The target was a DUF721 domain-containing protein from Barnesiella, possibly a single domain of it.

Target sequence: MQRKETQSIGDILDEILQTQKLDIGLDGARARQAWQETMGEVVAQYTEQLSYEKGTLIVTLTSAILRNELFMCRSQIIQKLNDKIGRQTIQNIIFK

Starting nanobody, numbered sequentially along the chain: EVQLVESGGGLVQAGGSLRLSCVASGITSNPKVAAWYRQPPGNERDWVATIMRDLPMYADSVKGRFTVSRDNAKNTLYLQMNSLEPEDTATYYCWDPLRRIWGQGTLVTVSS

Folding the sequences together gives this model.
Amino acid sequence: MQRKETQSIGDILDEILQTQKLDIGLDGARARQAWQETMGEVVAQYTEQLSYEKGTLIVTLTSAILRNELFMCRSQIIQKLNDKIGRQTIQNIIFK
Amino acid sequence: EVQLVESGGGLVQAGGSLRLSCVASGITSNPKVAAWYRQPPGNERDWVATIMRDLPMYADSVKGRFTVSRDNAKNTLYLQMNSLEPEDTATYYCWDPLRRIWGQGTLVTVSS
């Protein structure tokens, strides 16, 4: 016998948790894509690695001098990346 | 032989405006990342503005008063400085961080 769909409090909580997991995964992809689109091809060529964890974008650059230049602009970079994403995804950037 | 050459500095009264130019020579295209720095008399070099492609960014002290821009056809970077104050007095340098090249600087003096 096939059960009709019912939503318990447990089902609703599971759906919320699954949506949060998808948003967290999408936030990382959104942050990485926003970096490429906002910073341009040349800066992207100097970007060795991008990772995103709980609001922090971690950027590994192959040029220490470019890294220092971007650090001076850090708060504005955060603002422009979040504007591109359309939500407050990035709280902080760490340049390595 | 890539060079950055600033021009447009001079003496200006407080409240006035000045436009600095930075011409890149010895390359076929404008630097994709370029910046303006300034060194007040007796002080260290301070960041003023950076432009990455079409993305300008500014130090808090100049935000709203200064505008950085570029003309790729002329391999030229500009700094438009409005509402100048005596504390803006400095030698202004353009900087290419990817090529690690500084210009020689242009002096801006703002009198009260």

All structures and binding outcomes described here were predicted by computation, and none was measured.

The first trial made the swap M52I in the binder's CDR2, where methionine rested against target M39 and L70. The predicted loss was large, and the starting design remained the baseline. The variant could not be placed reliably, perhaps because isoleucine fitted this hydrophobic patch less easily than the flexible methionine.

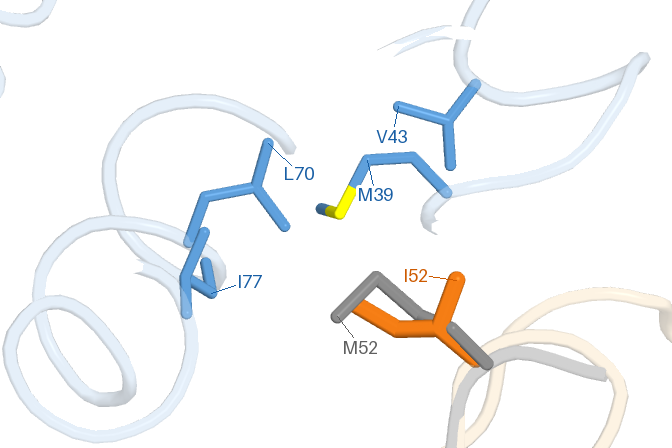
M52I is overlaid on the earlier pose near target M39, V43, L70 and I77, with the old side chain gray, the new one orange and the target's residues blue. Here and below, any dashes link polar atoms that lie close in one sampled model; a bond that most other predictions lack is treated as absent in the text.

Trial 2, V33I, enlarged a CDR1 side chain that touched target L66. Predicted binding was essentially unchanged, and valine was kept. Isoleucine met target V43 instead, apparently trading one hydrophobic contact for another.

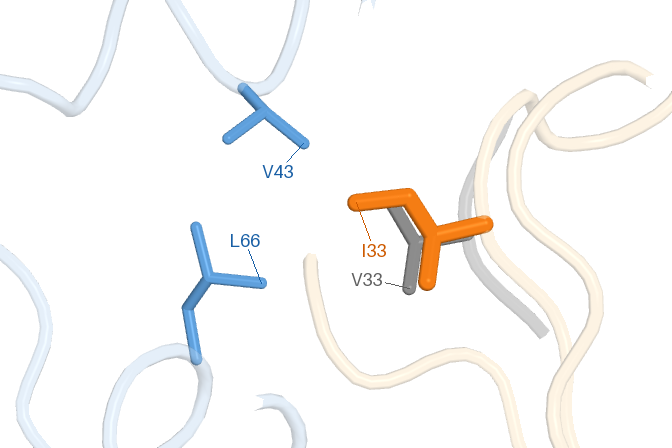
V33I is shown with target V43 and L66.

Trial 3 introduced Y58H in CDR2, at a residue whose backbone hydrogen-bonded to target Q76. The modelled interface neither improved nor deteriorated, so the baseline stood. Histidine preserved the bond, as might be expected of a main-chain interaction.

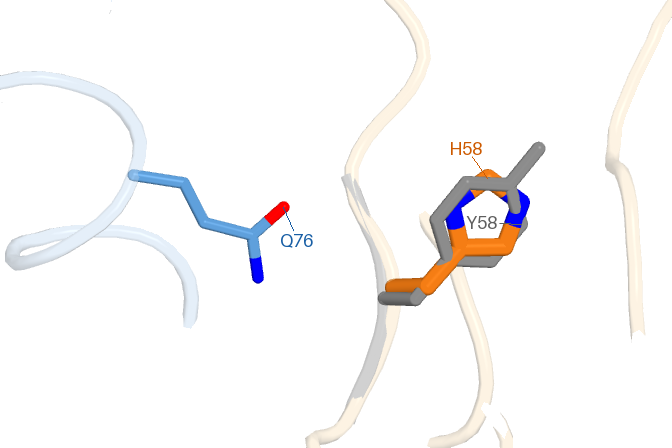
Y58H appears beside target Q76.

Trial 4 altered CDR2 with R53G/L55D/P56R. Binder L55 lay against target T38 and K80, while R53 grazed target G40 and E41, and P56 grazed target Q76 and K80. The variant was predicted to bind worse and was dropped. Its position on the target was uncertain; losing leucine's nonpolar surface or loosening the loop could each have contributed.

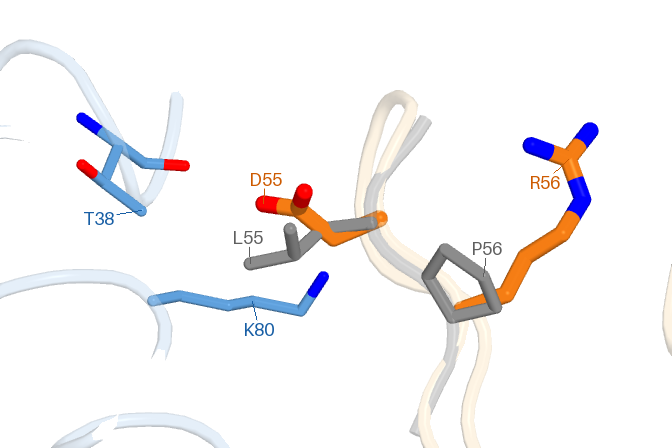
L55D and P56R are drawn with target T38 and K80.

In trial 5, A35M/T50N/L55F replaced that same leucine, a CDR1 alanine at the fringe of target E69, and a CDR2 threonine that hydrogen-bonded to E69 and also contacted target C73. By the model, this design was much less likely to bind, and it was discarded. No dependable pose emerged. All three side chains had grown, so crowding was plausible.

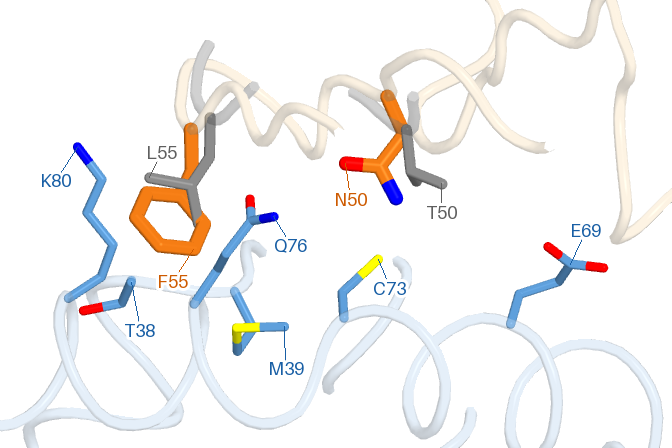
L55F and T50N are shown among target T38, M39, E69, C73, Q76 and K80.

Trial 6 paired T28G/M57L. Binder T28 in CDR1 had no lasting contact, whereas M57 in CDR2 lay across target C73, Q76 and I77. A large predicted loss left the baseline in place. Without a credible pose, poor fit of leucine could not be separated from added flexibility at the glycine.

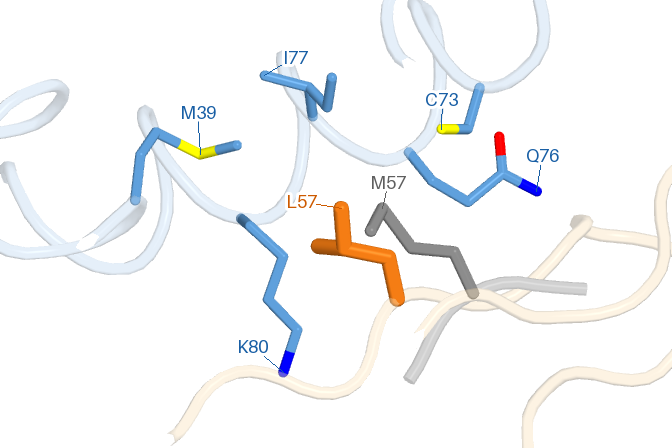
M57L is shown with target M39, C73, Q76, I77 and K80.

Trial 7, A35D/W95Y, changed the alanine near target E69 and a CDR3 tryptophan that hydrogen-bonded to E69 and leaned on target I65. The variant was expected to be a far weaker binder and was rejected. Its placement was unresolved, but aspartate may have repelled the glutamate, and tyrosine may not have reproduced the indole's contacts.

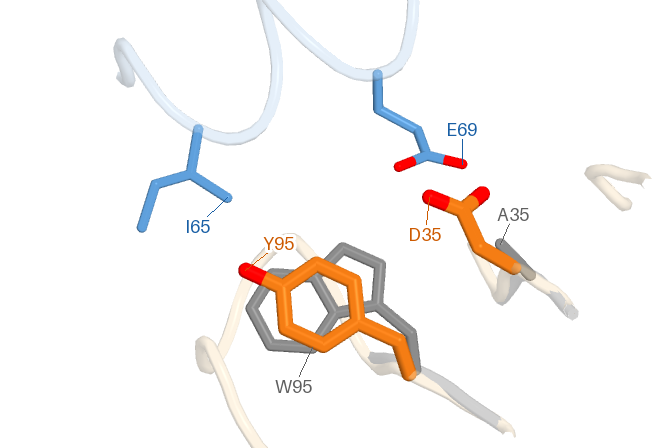
W95Y and A35D are laid onto the earlier pose beside target I65 and E69.

Trial 8 combined S29A/M57F/P97V. Binder S29 in CDR1 made no consistent contact, M57 covered target C73, Q76 and I77, and P97 in CDR3 skimmed target I65 and E69. The modelled interface deteriorated sharply, and the swaps were set aside. No trustworthy pose remained to show which was responsible.

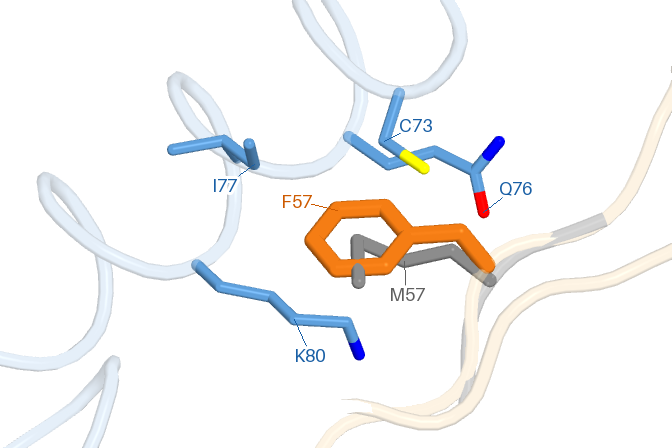
M57F is superimposed on the earlier pose with target C73, Q76, I77 and K80.

Trial 9 made the single swap R53K, where arginine brushed target G40 and E41. This brought a predicted gain and became the baseline. Lysine kept the positive charge and only brushed target E37 and G40, so the contacts did not explain the improvement.

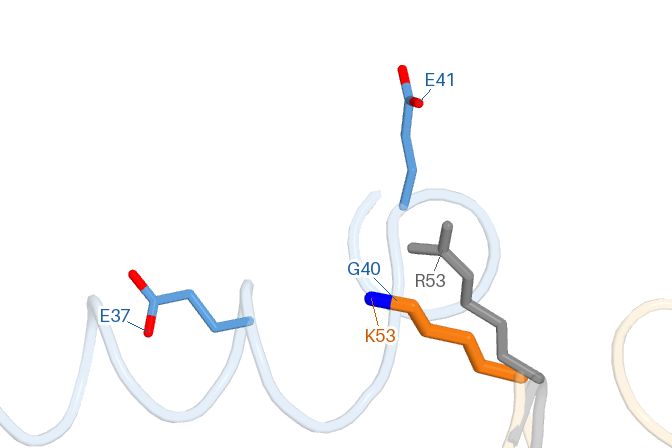
R53K appears with target E37, G40 and E41.

Trial 10 applied L55F/P56R to a leucine now resting on target K80 and a proline just reaching target Q76. Binding was predicted to be worse, and neither swap was retained. Phenylalanine spread over target T38, M39 and K80, and arginine remained marginal at Q76, but binder T50 lost its packing against target E69. Extra contact at the edge may have come at the expense of the center.

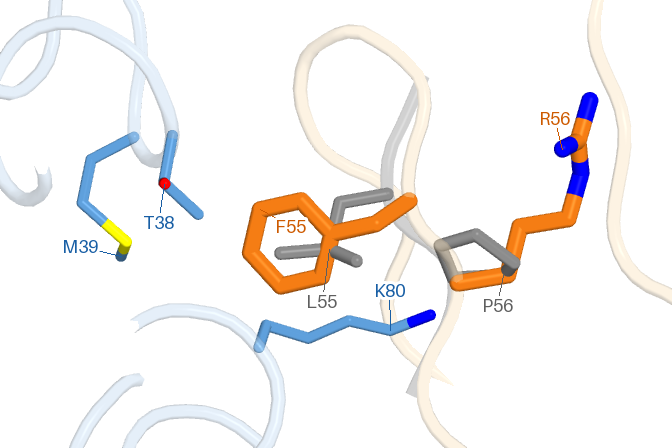
L55F and P56R are drawn with target T38, M39 and K80.

In trial 11, P56V/P97G/L98A removed both lightly contacting prolines and a CDR3 leucine seated on target Y46 and L66. The predicted loss was large, and the baseline held. The complex could not be modelled with confidence. Alanine would cover less of that hydrophobic surface, and the proline swaps may have relaxed both loops.

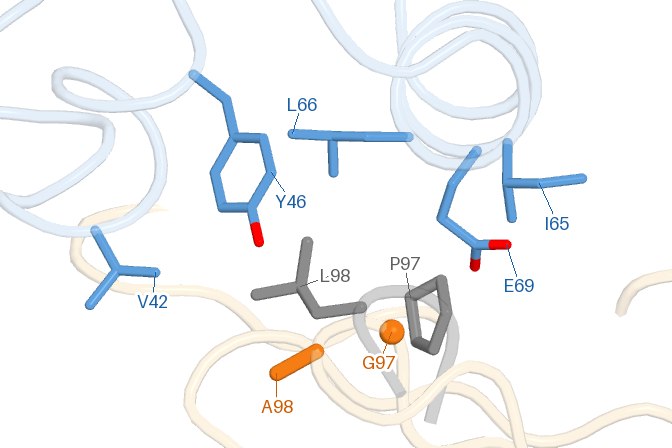
L98A and P97G are overlaid on the earlier pose near target V42, Y46, I65, L66 and E69.

Trial 12, L55I/M57L, exchanged the binder residues lying on target K80 and on target C73, Q76 and I77, respectively. The design was far less likely to bind, by the model, and was abandoned. Isoleucine added target T38 and binder K53 settled on target G40, but leucine traded target I77 for K80, and binder T50 stopped packing against target E69 and C73. The loop seemed to have shifted away from its central contacts.

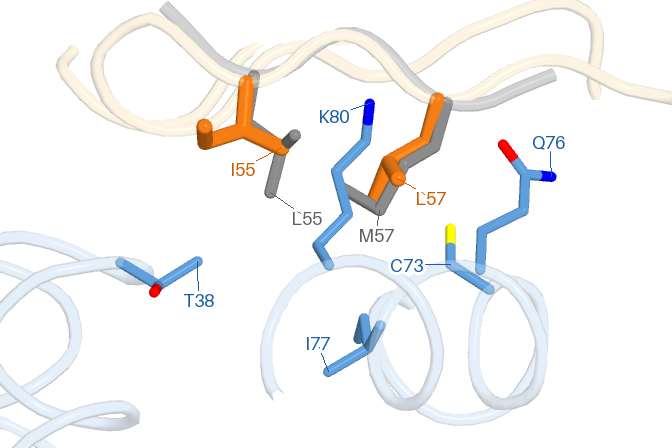
M57L and L55I are shown with target T38, C73, Q76, I77 and K80.

Trial 13 introduced K32I/T50Y/Y58I. Binder K32 in CDR1 touched target V42, T50 engaged target E69 and C73, and Y58 bonded to target Q76 through its backbone. The variant was predicted to bind much worse and was not pursued. Isoleucine 32 left V42, which binder V33 took up. Tyrosine still touched E69 but lost C73, and the hydrogen bonds from positions 50 and 58 both disappeared, suggesting that its bulk had displaced CDR2.

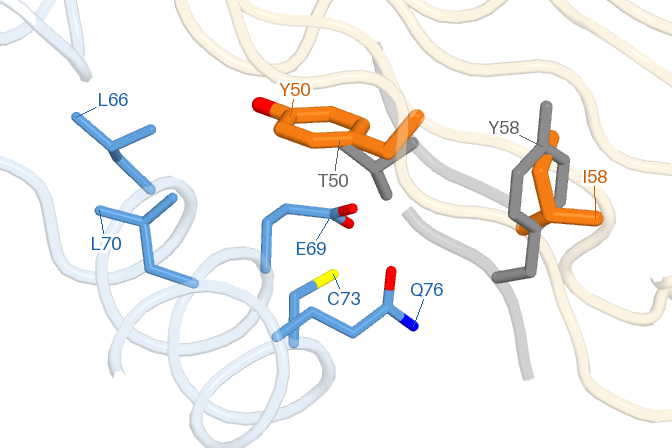
T50Y and Y58I appear among target L66, E69, L70, C73 and Q76.

Trial 14 tested M52K, with methionine now contacting target M39, V43 and L70. The modelled interface deteriorated severely, so methionine stayed. No reliable pose was found, consistent with the cost of burying a charge among nonpolar residues.

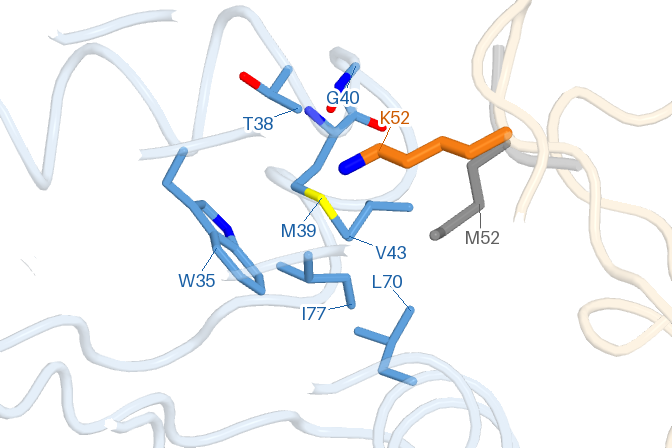
M52K is laid onto the earlier pose with target W35, T38, M39, G40, V43, L70 and I77.

Trial 15, R100D, reversed the charge of a CDR3 residue lying against target I65. The result was expected to be a weaker binder and was discarded. Aspartate still touched I65, leaving the cause unclear, although its short chain offers little nonpolar surface.

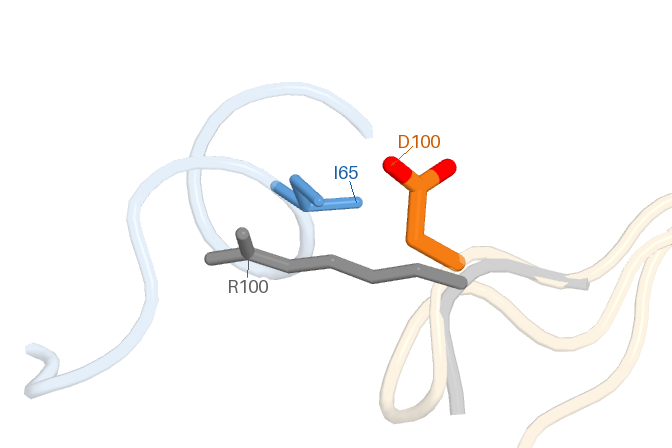
R100D is shown beside target I65.

Trial 16 made the swaps M57F/P97V, at the methionine spanning target C73, Q76 and I77 and the proline skimming target I65 and E69. The modelled interface improved, and both entered the baseline. Phenylalanine kept methionine's partners and added target K80, while valine packed against I65 and E69. Binder L55 regained target T38 and the backbone of binder P56 bonded to K80, although M52 lost target M39. Fuller packing probably helped, but neither swap was isolated. The same pair had fared badly in trial 8, which included S29A and lacked R53K, so context appeared to matter.

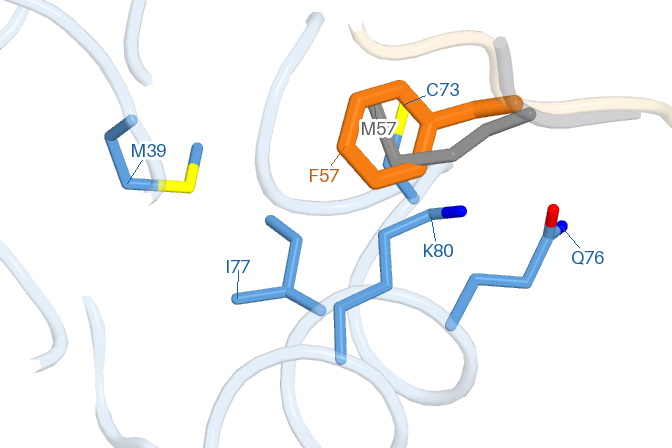
M57F is drawn with target M39, C73, Q76, I77 and K80.

Trial 17, M52V, shortened a side chain that by then packed only against target L70. The variant was predicted to bind better and became the baseline. Valine merely grazed target M39, V43 and L70, and the bond from binder P56 to target K80 vanished, so the contacts offered no clear explanation. A smaller residue may have eased crowding, though isoleucine had been tested on a different baseline.

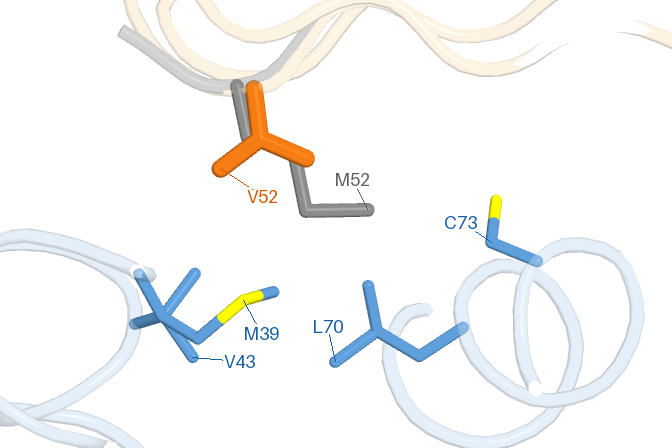
M52V appears with target M39, V43, L70 and C73.

Trial 18 combined K32D/K53R/R100E. Binder K32 touched target V42, K53 no longer held any contact, and R100 lay on target I65. A predicted gain followed, and all three were kept. Aspartate and glutamate preserved their predecessors' contacts, while the restored arginine rested on target G40 and hydrogen-bonded to the backbone of target E37 and T38. Binder W47 also gained a bond to target E69, and W95 gained packing on I65. Arginine may have suited the remodelled loop better than the original one, but credit could not be assigned to one swap.

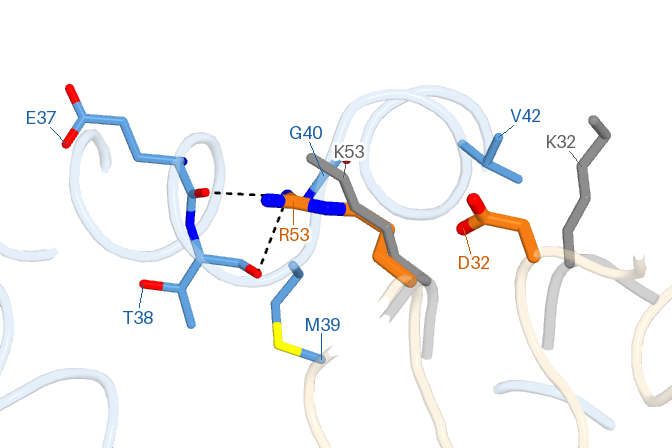
K53R and K32D are shown with target E37, T38, M39, G40 and V42.

This design, K32D/M52V/M57F/P97V/R100E relative to the start, was the best overall. Its interface was modelled with confidence, and it was expected to be a far stronger binder than the original.

Final sequence: EVQLVESGGGLVQAGGSLRLSCVASGITSNPDVAAWYRQPPGNERDWVATIVRDLPFYADSVKGRFTVSRDNAKNTLYLQMNSLEPEDTATYYCWDVLREIWGQGTLVTVSS

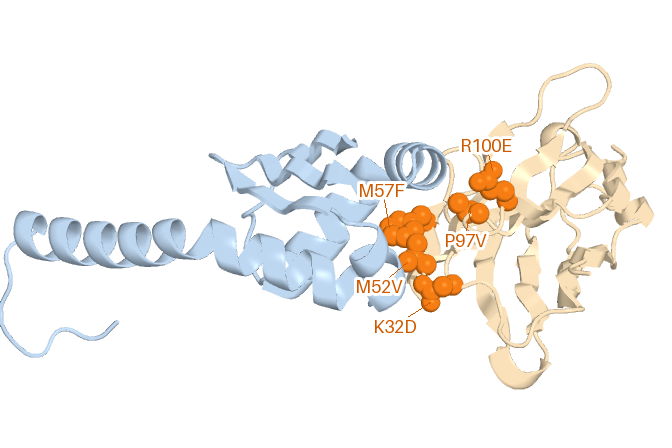
The final complex shows the target in pale blue and the binder in pale orange, with side chains that differ from the start as orange spheres.

Taken together, the predictions favored a binder that surrounded target E69 with hydrogen-bonding side chains, namely framework Y37 and W47 and the small T50, and covered the neighboring helical surface with nonpolar ones. In the binder, these were F57 across target C73, Q76, I77 and K80, L55 on target T38 and K80, a compact V52 at target M39, V33 and L98 on target L66, W95 on target I65, and V97 against E69. At the margins, binder R53 bonded to the target backbone, position 58 accepted tyrosine or histidine, and acidic D32 and E100 were accommodated in combination. The predictions disfavored lysine or isoleucine at binder position 52 and aspartate at 100, along with combinations that enlarged T50, put leucine at 57, replaced L55 or W95, or trimmed L98.